Q: The target is an MmcQ/YjbR family DNA-binding protein from Rhodospirillales.

Target sequence: MNLNEFNQFCKSLPYTTHIVQWHGSHVWKIGSKIFAIGSWGNKKNSGITFKVSKITFECLKDEAGLRPAPYLAARGMSWLQCYNEDTLNSNDLKSHLIESYSLVSPNSKKNSII

Starting minibinder: SRMSRAERERLRRKYATYLRRIRAIAERVAAGEELSEEELEELEEIEREVARSSSSILAILLRVLARRLLRNPGRQLTAADYRLIARVEELIQ

Backbone model:
Amino acid sequence: MNLNEFNQFCKSLPYTTHIVQWHGSHVWKIGSKIFAIGSWGNKKNSGITFKVSKITFECLKDEAGLRPAPYLAARGMSWLQCYNEDTLNSNDLKSHLIESYSLVSPNSKKNSII
Amino acid sequence: SRMSRAERERLRRKYATYLRRIRAIAERVAAGEELSEEELEELEEIEREVARSSSSILAILLRVLARRLLRNPGRQLTAADYRLIARVEELIQ
């Protein structure tokens, strides 16, 4: 998933806002809460960052092309960063962005997307 | 694209069948048995078919589970493997 795809998809979700912070990272929020961060051009921290359930974090954190999100996971938060497509393709990432959006949204209902 | 309720239910039942097959294979590996050529082919088909049919969180985890077994067919199962099996089972239910 490239920058344009990431921004177009996050924009398509209801009530989202966008800012550029942290040396060119694309930050997407619902209300005051971040649900996605996209970073390109920084090799160490480049990738798409999203919230997952604690169990999904433990299941996926060591898979190829995935890692605990820099800074956020160090604070004990269940956030992953995807930095290549070895495990998650663009459609898989869209599902994770929807799940992250749902997890951080006020009054959100948990929906299984099979 | 958006799936119908009937299509989601069909995929859920199909994925329950895949998990049952994976659990049977995992139980044989835990007993110290080697995977047969037929079992390896079955795991490859499961990974391929799930990747083609859905990108849901359940499908992603099921696909990762099948891939873990394929990549290390002679190894013992770890606690992480059992946690992944349990999570997939929970999501199917």

A: All structures and binding outcomes here are computed predictions, not laboratory measurements.

Q: The binder's Arg68, in helix 3, forms a salt bridge with target Glu63 and a hydrogen bond to the backbone of target Cys59. Is R68L a predicted improvement or a regression?

A: A large regression, with no reliable bound structure. Leucine has neither a charge nor a side-chain donor, so it presumably forfeits both links.

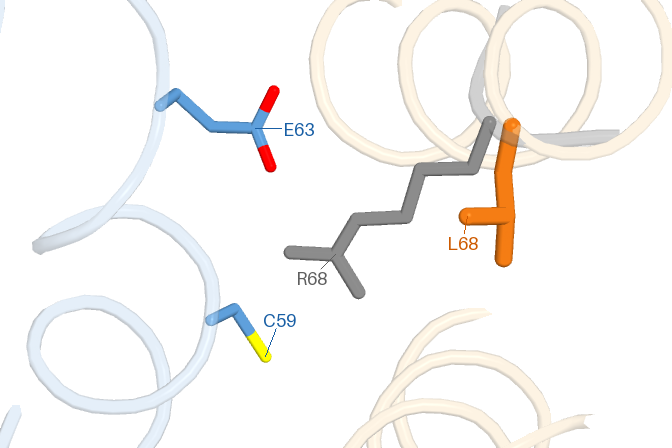
R68L overlaid on the parent's pose near target Cys59 and Glu63, with the old side chain gray, the new one orange and target residues blue. Only one of the repeated predictions is pictured each time, with dashes for its possible hydrogen bonds; the description keeps to bonds found in a majority of the models.

Q: Binder Tyr15, in helix 1, has no stable contact with the target. Is predicted binding stronger or weaker with Y15D?

A: Neither; about equal. Aspartate makes no lasting contact either. Binder Arg71 gains a salt bridge to target Glu63, without evident benefit.

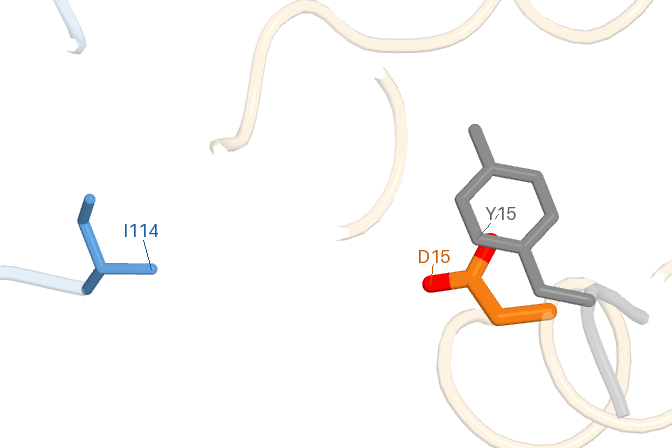
Y15D, shown with target Ile114.

Q: Binder Arg63, in helix 3, pairs with target Asp92 and hydrogen-bonds to the backbone of target Thr87. Does R63L hold the target more firmly in the model?

A: No, far less firmly, and its placement becomes uncertain. A hydrocarbon side chain probably leaves the carboxylate and backbone oxygen without their partner.

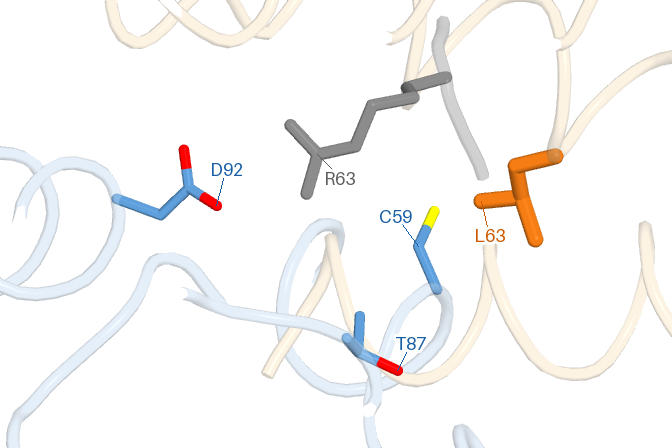
R63L overlaid on the parent's pose near target Cys59, Thr87 and Asp92.

Q: Also in helix 3, Arg67 forms a salt bridge with target Glu63 and hydrogen bonds to target Thr87 and the Asp86 backbone. What is R67W expected to do to binding?

A: Greatly diminish it; no dependable complex emerges. Arginine's charged tip can serve several acceptors at once, which a rigid, neutral indole seems unable to match.

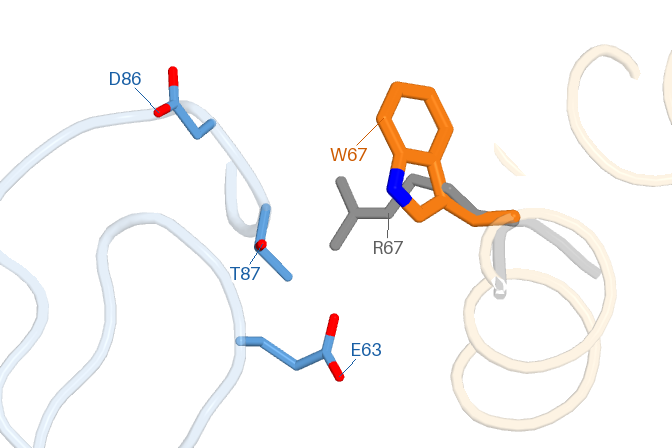
R67W overlaid on the parent's pose near target Glu63, Asp86 and Thr87.

Q: Next is E9M+V29I+S55A. Binder Glu9 and Val29 make no steady target contact. The loop residue Ser55 rests against target Asn91 and Asp92, hydrogen-bonding to Asp92 and, through backbone, to target Ser95. Does the prediction improve or regress?

A: It regresses. Ala55 keeps the Asn91 and Ser95 contacts but loses Asp92, while binder Arg87 gains a hydrogen bond to target Ser53. The missing hydroxyl is a plausible cause, though the other two mutations, still off the interface, could contribute.

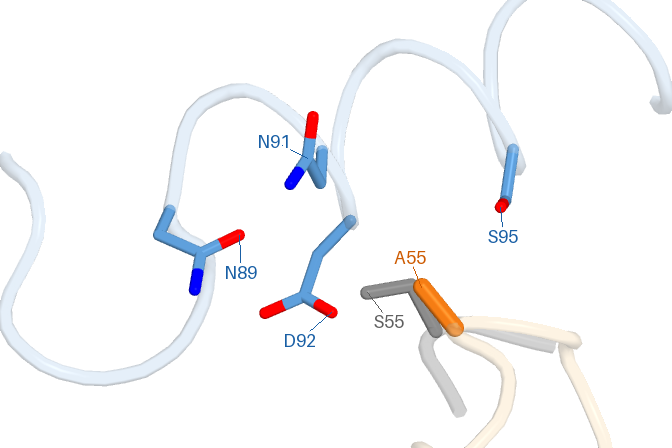
S55A, shown with target Asn89, Asn91, Asp92 and Ser95.

Q: I60V+R63W changes binder Ile60, which sits against target Leu88 and Asp92, and Arg63, the partner of target Asp92 and Thr87. Is modelled binding stronger or weaker?

A: Much weaker, with no trustworthy docking. Losing Arg63's charge may be enough, as with leucine, so the shorter valine cannot be judged separately.

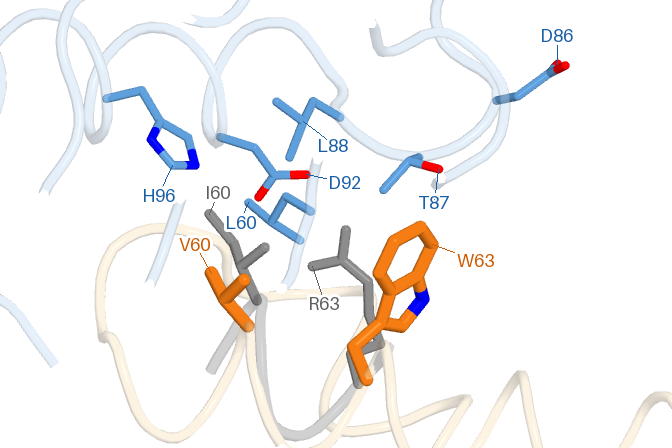
I60V+R63W overlaid on the parent's pose near target Leu60, Asp86, Thr87, Leu88, Asp92 and His96.

Q: R68H puts histidine where the binder's arginine reaches target Cys59 and Glu63. Is the predicted hold any firmer?

A: No, it is far looser, and the binder finds no definite position. Histidine is polar but shorter and mostly neutral, suggesting that this site needs reach and charge.

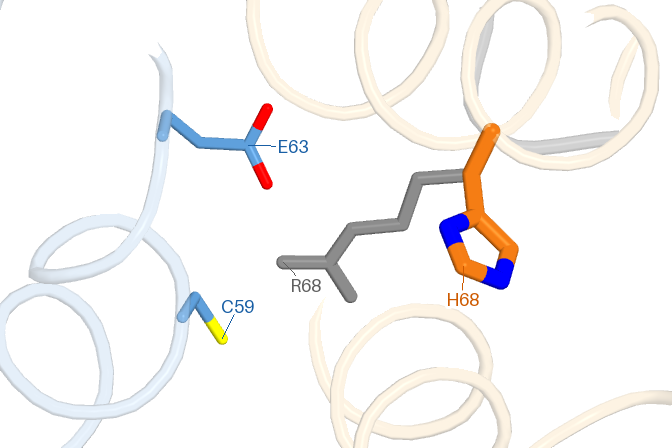
R68H overlaid on the parent's pose near target Cys59 and Glu63.

Q: In R12E+V64T+R68S, binder Arg12 has no steady contact, Val64 lies against target Leu60 and Glu63, and Arg68 holds target Cys59 and Glu63. What is the expected effect on binding?

A: A sharp drop, again without a reliable complex. Removing Arg68 could account for it, leaving the other two mutations' effects unknown.

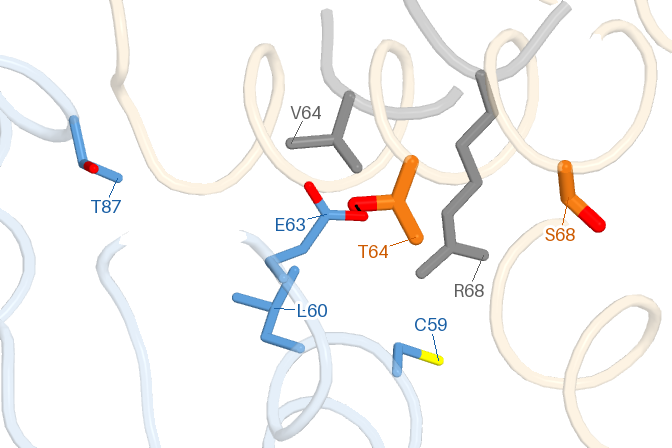
V64T+R68S, shown with target Cys59, Leu60, Glu63 and Thr87.

Q: S55R+L61M+R63K alters binder Ser55, beside target Asn91, Asp92 and Ser95; Leu61, on target Leu60; and Arg63, linked to target Thr87 and Asp92. Is it a predicted gain or loss against the parent sequence?

A: A loss. Lys63 preserves both of arginine's links, consistent with positive charge mattering there. Arg55 keeps only the backbone bond to Ser95, Met61 shifts to target Thr56 and Cys59, and binder Ser54 picks up a hydrogen bond to Asp92. No single mutation can be blamed.

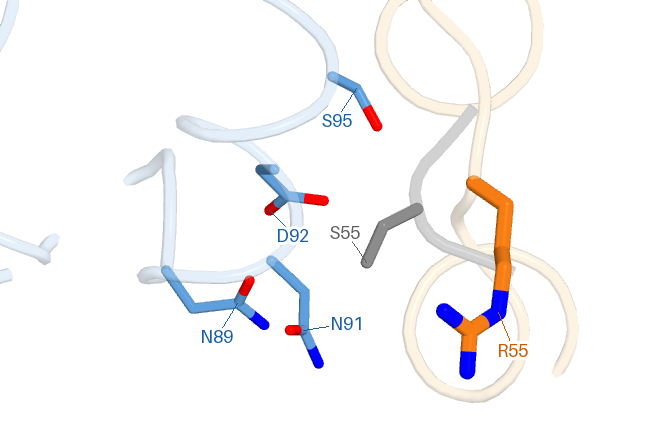
S55R, shown with target Asn89, Asn91, Asp92 and Ser95.

Q: Y15L returns to binder Tyr15, which lacks a steady target contact. Stronger or weaker in the prediction?

A: Stronger, so this becomes the parent sequence. Leu15 makes no firm contact itself, but binder Leu58 now meets target Ile113. Any benefit seems indirect, and the contacts do not establish its cause.

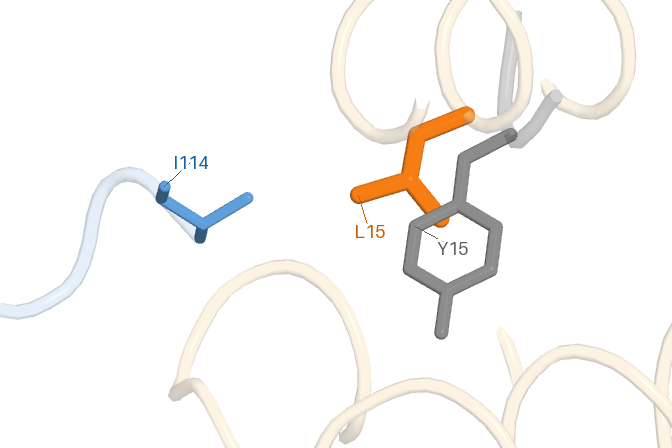
Y15L, shown with target Ile114.

Q: V64I+R67H replaces binder Val64, against target Leu60 and Glu63, and Arg67, bonded to target Glu63, Asp86 and Thr87. Is the target modelled as more firmly bound?

A: No, much less firmly. His67 makes no lasting contact, Ile64 trades Leu60 for Thr87, and binder Ile60 loses target Leu88. The vanished arginine network is the likeliest cause, though the bulkier isoleucine may add to it.

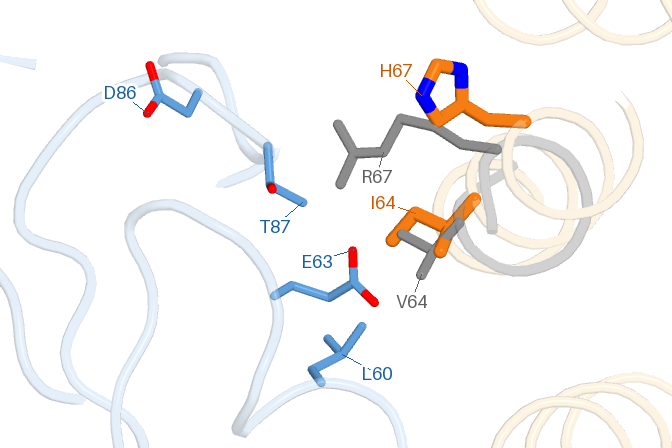
V64I+R67H, shown with target Leu60, Glu63, Asp86 and Thr87.

Q: Binder Lys14 and Ala16, in helix 1, do not steadily touch the target. What should K14I+A16G do to predicted binding?

A: Diminish it. Both positions stay off the interface, and binder Ile57 even gains packing and a backbone hydrogen bond with target Ile113. The contacts do not explain the decline; glycine may loosen the helix.

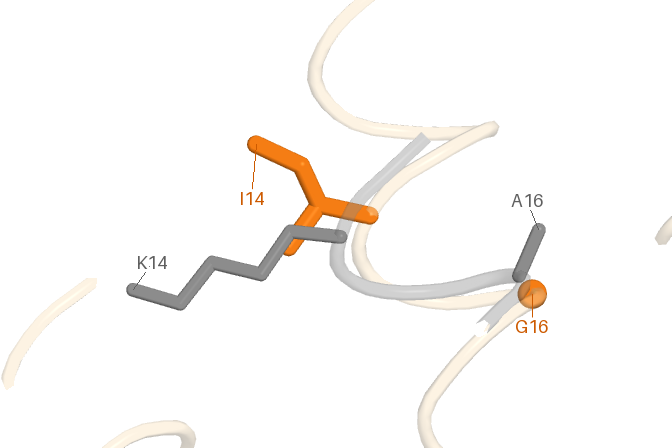
K14I+A16G, with no target residue close enough to draw.

Q: R68L+D81S changes binder Arg68, the partner of target Cys59 and Glu63, and helix 4's Asp81, which only grazes Cys59. Improvement or regression in the model?

A: A large regression, with no credible bound arrangement. It resembles R68L alone, and Ser81 offers no apparent rescue.

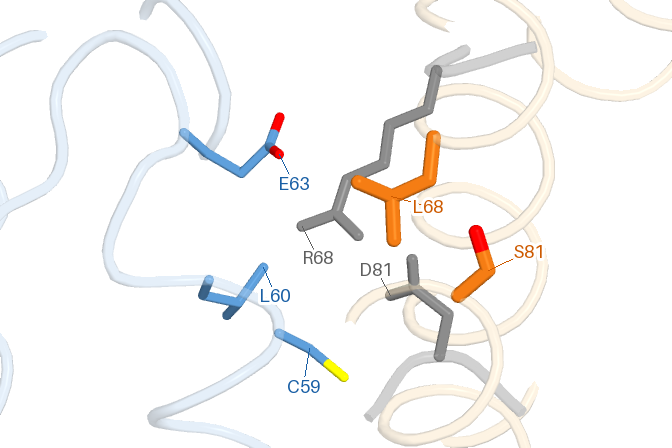
R68L+D81S overlaid on the parent's pose near target Cys59, Leu60 and Glu63.

Q: R83L+R87Y lies in helix 4. Binder Arg83 has no stable contact, and Arg87 now sits near target Lys110, another positive charge. Is computed binding stronger or weaker?

A: Stronger, and both mutations carry forward. Leu83 settles on target Cys59 and Tyr87 on target Ile55, although binder Leu58 loses target Ile113. Covering this nonpolar patch and relieving repulsion may both help, but neither mutation is tested alone.

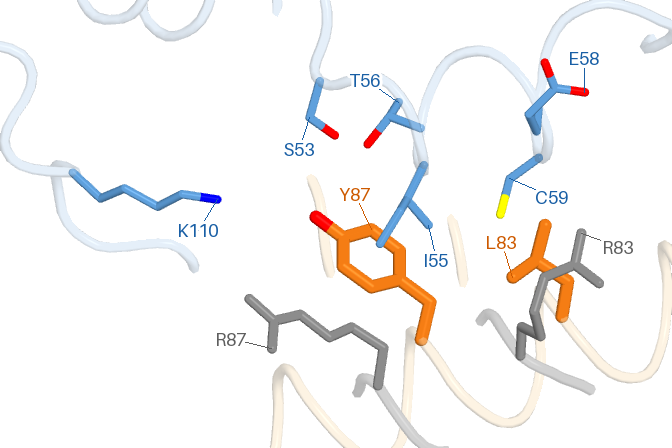
R83L+R87Y, with the old binder overlaid on the new pose, near target Ser53, Ile55, Thr56, Glu58, Cys59 and Lys110.

Q: In L15Y+E27R+L84Q, binder Leu15 just brushes target Ile114, Glu27 has no steady contact, and Leu84 in helix 4 rests on target Cys59. Is the predicted grip firmer?

A: Yes, firmer, making this the parent sequence. Gln84 still rests on Cys59, Tyr15 and Arg27 make no lasting contact, and binder Leu83 leaves Cys59. These contacts give no clear reason for the gain.

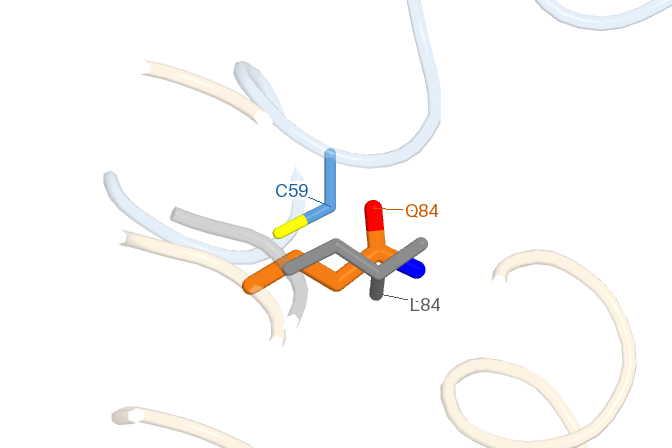
L84Q, shown with target Cys59.

Q: Q84L restores leucine where binder Gln84 meets target Cys59. What is it expected to do to binding?

A: Essentially nothing, so Gln84 stays. Leu84 touches Cys59, as binder Leu83 and Tyr87 now do, but Leu83 loses target Ile55 and binder Ser55 loses its packing on target Asp92. Either residue seems acceptable, suggesting that glutamine did not drive the previous gain.

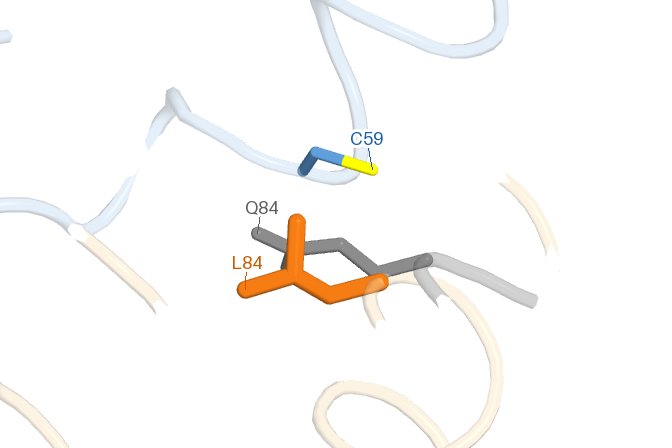
Q84L, shown with target Cys59.

Q: Which design comes out best overall?

A: The one carrying E27R+R83L+L84Q+R87Y, with Tyr15 restored. It is predicted to bind far better than the starting design, with a confidently modelled interface.

Final sequence: SRMSRAERERLRRKYATYLRRIRAIARRVAAGEELSEEELEELEEIEREVARSSSSILAILLRVLARRLLRNPGRQLTAADYLQIAYVEELIQ

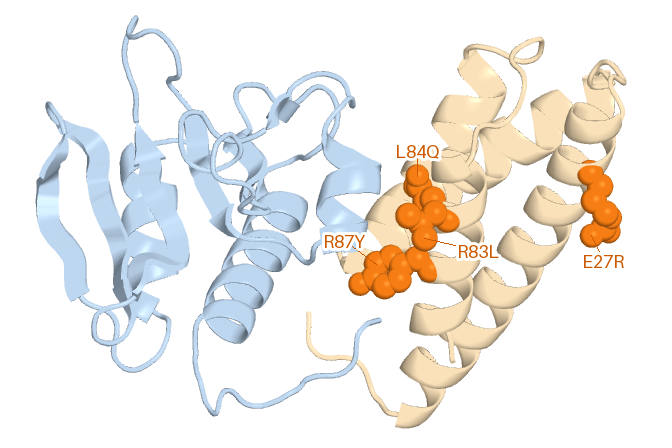
The final complex, with the target pale blue, the binder pale orange and side chains that differ from the start as orange spheres.

Q: What does this target want from a binder?

A: The predictions favor long, positive side chains at binder positions 63, 67 and 68, facing target Asp92, Glu63 and nearby backbone oxygens. Arginine serves at all three; lysine keeps the contacts at 63, but only in a mutant predicted to be weaker.

Between these anchors lie the binder's nonpolar Ile60, Leu61 and Val64, covering target Leu88 and Leu60, with Ile57 against target His96. A small hydroxyl at binder position 55 appears to suit target Asp92. In helix 4, the predictions favor Leu83 and Tyr87 together over target Ile55, while position 84 accepts leucine or glutamine. The final model also places binder Leu58, Met3, Leu11 and Arg12 against the target's terminal Ile113 and Ile114, though their importance is not isolated.

Above all, the predictions argue against neutral replacements for the three anchoring arginines. More tentatively, they disfavor positive charge near target Lys110 and glycine within helix 1.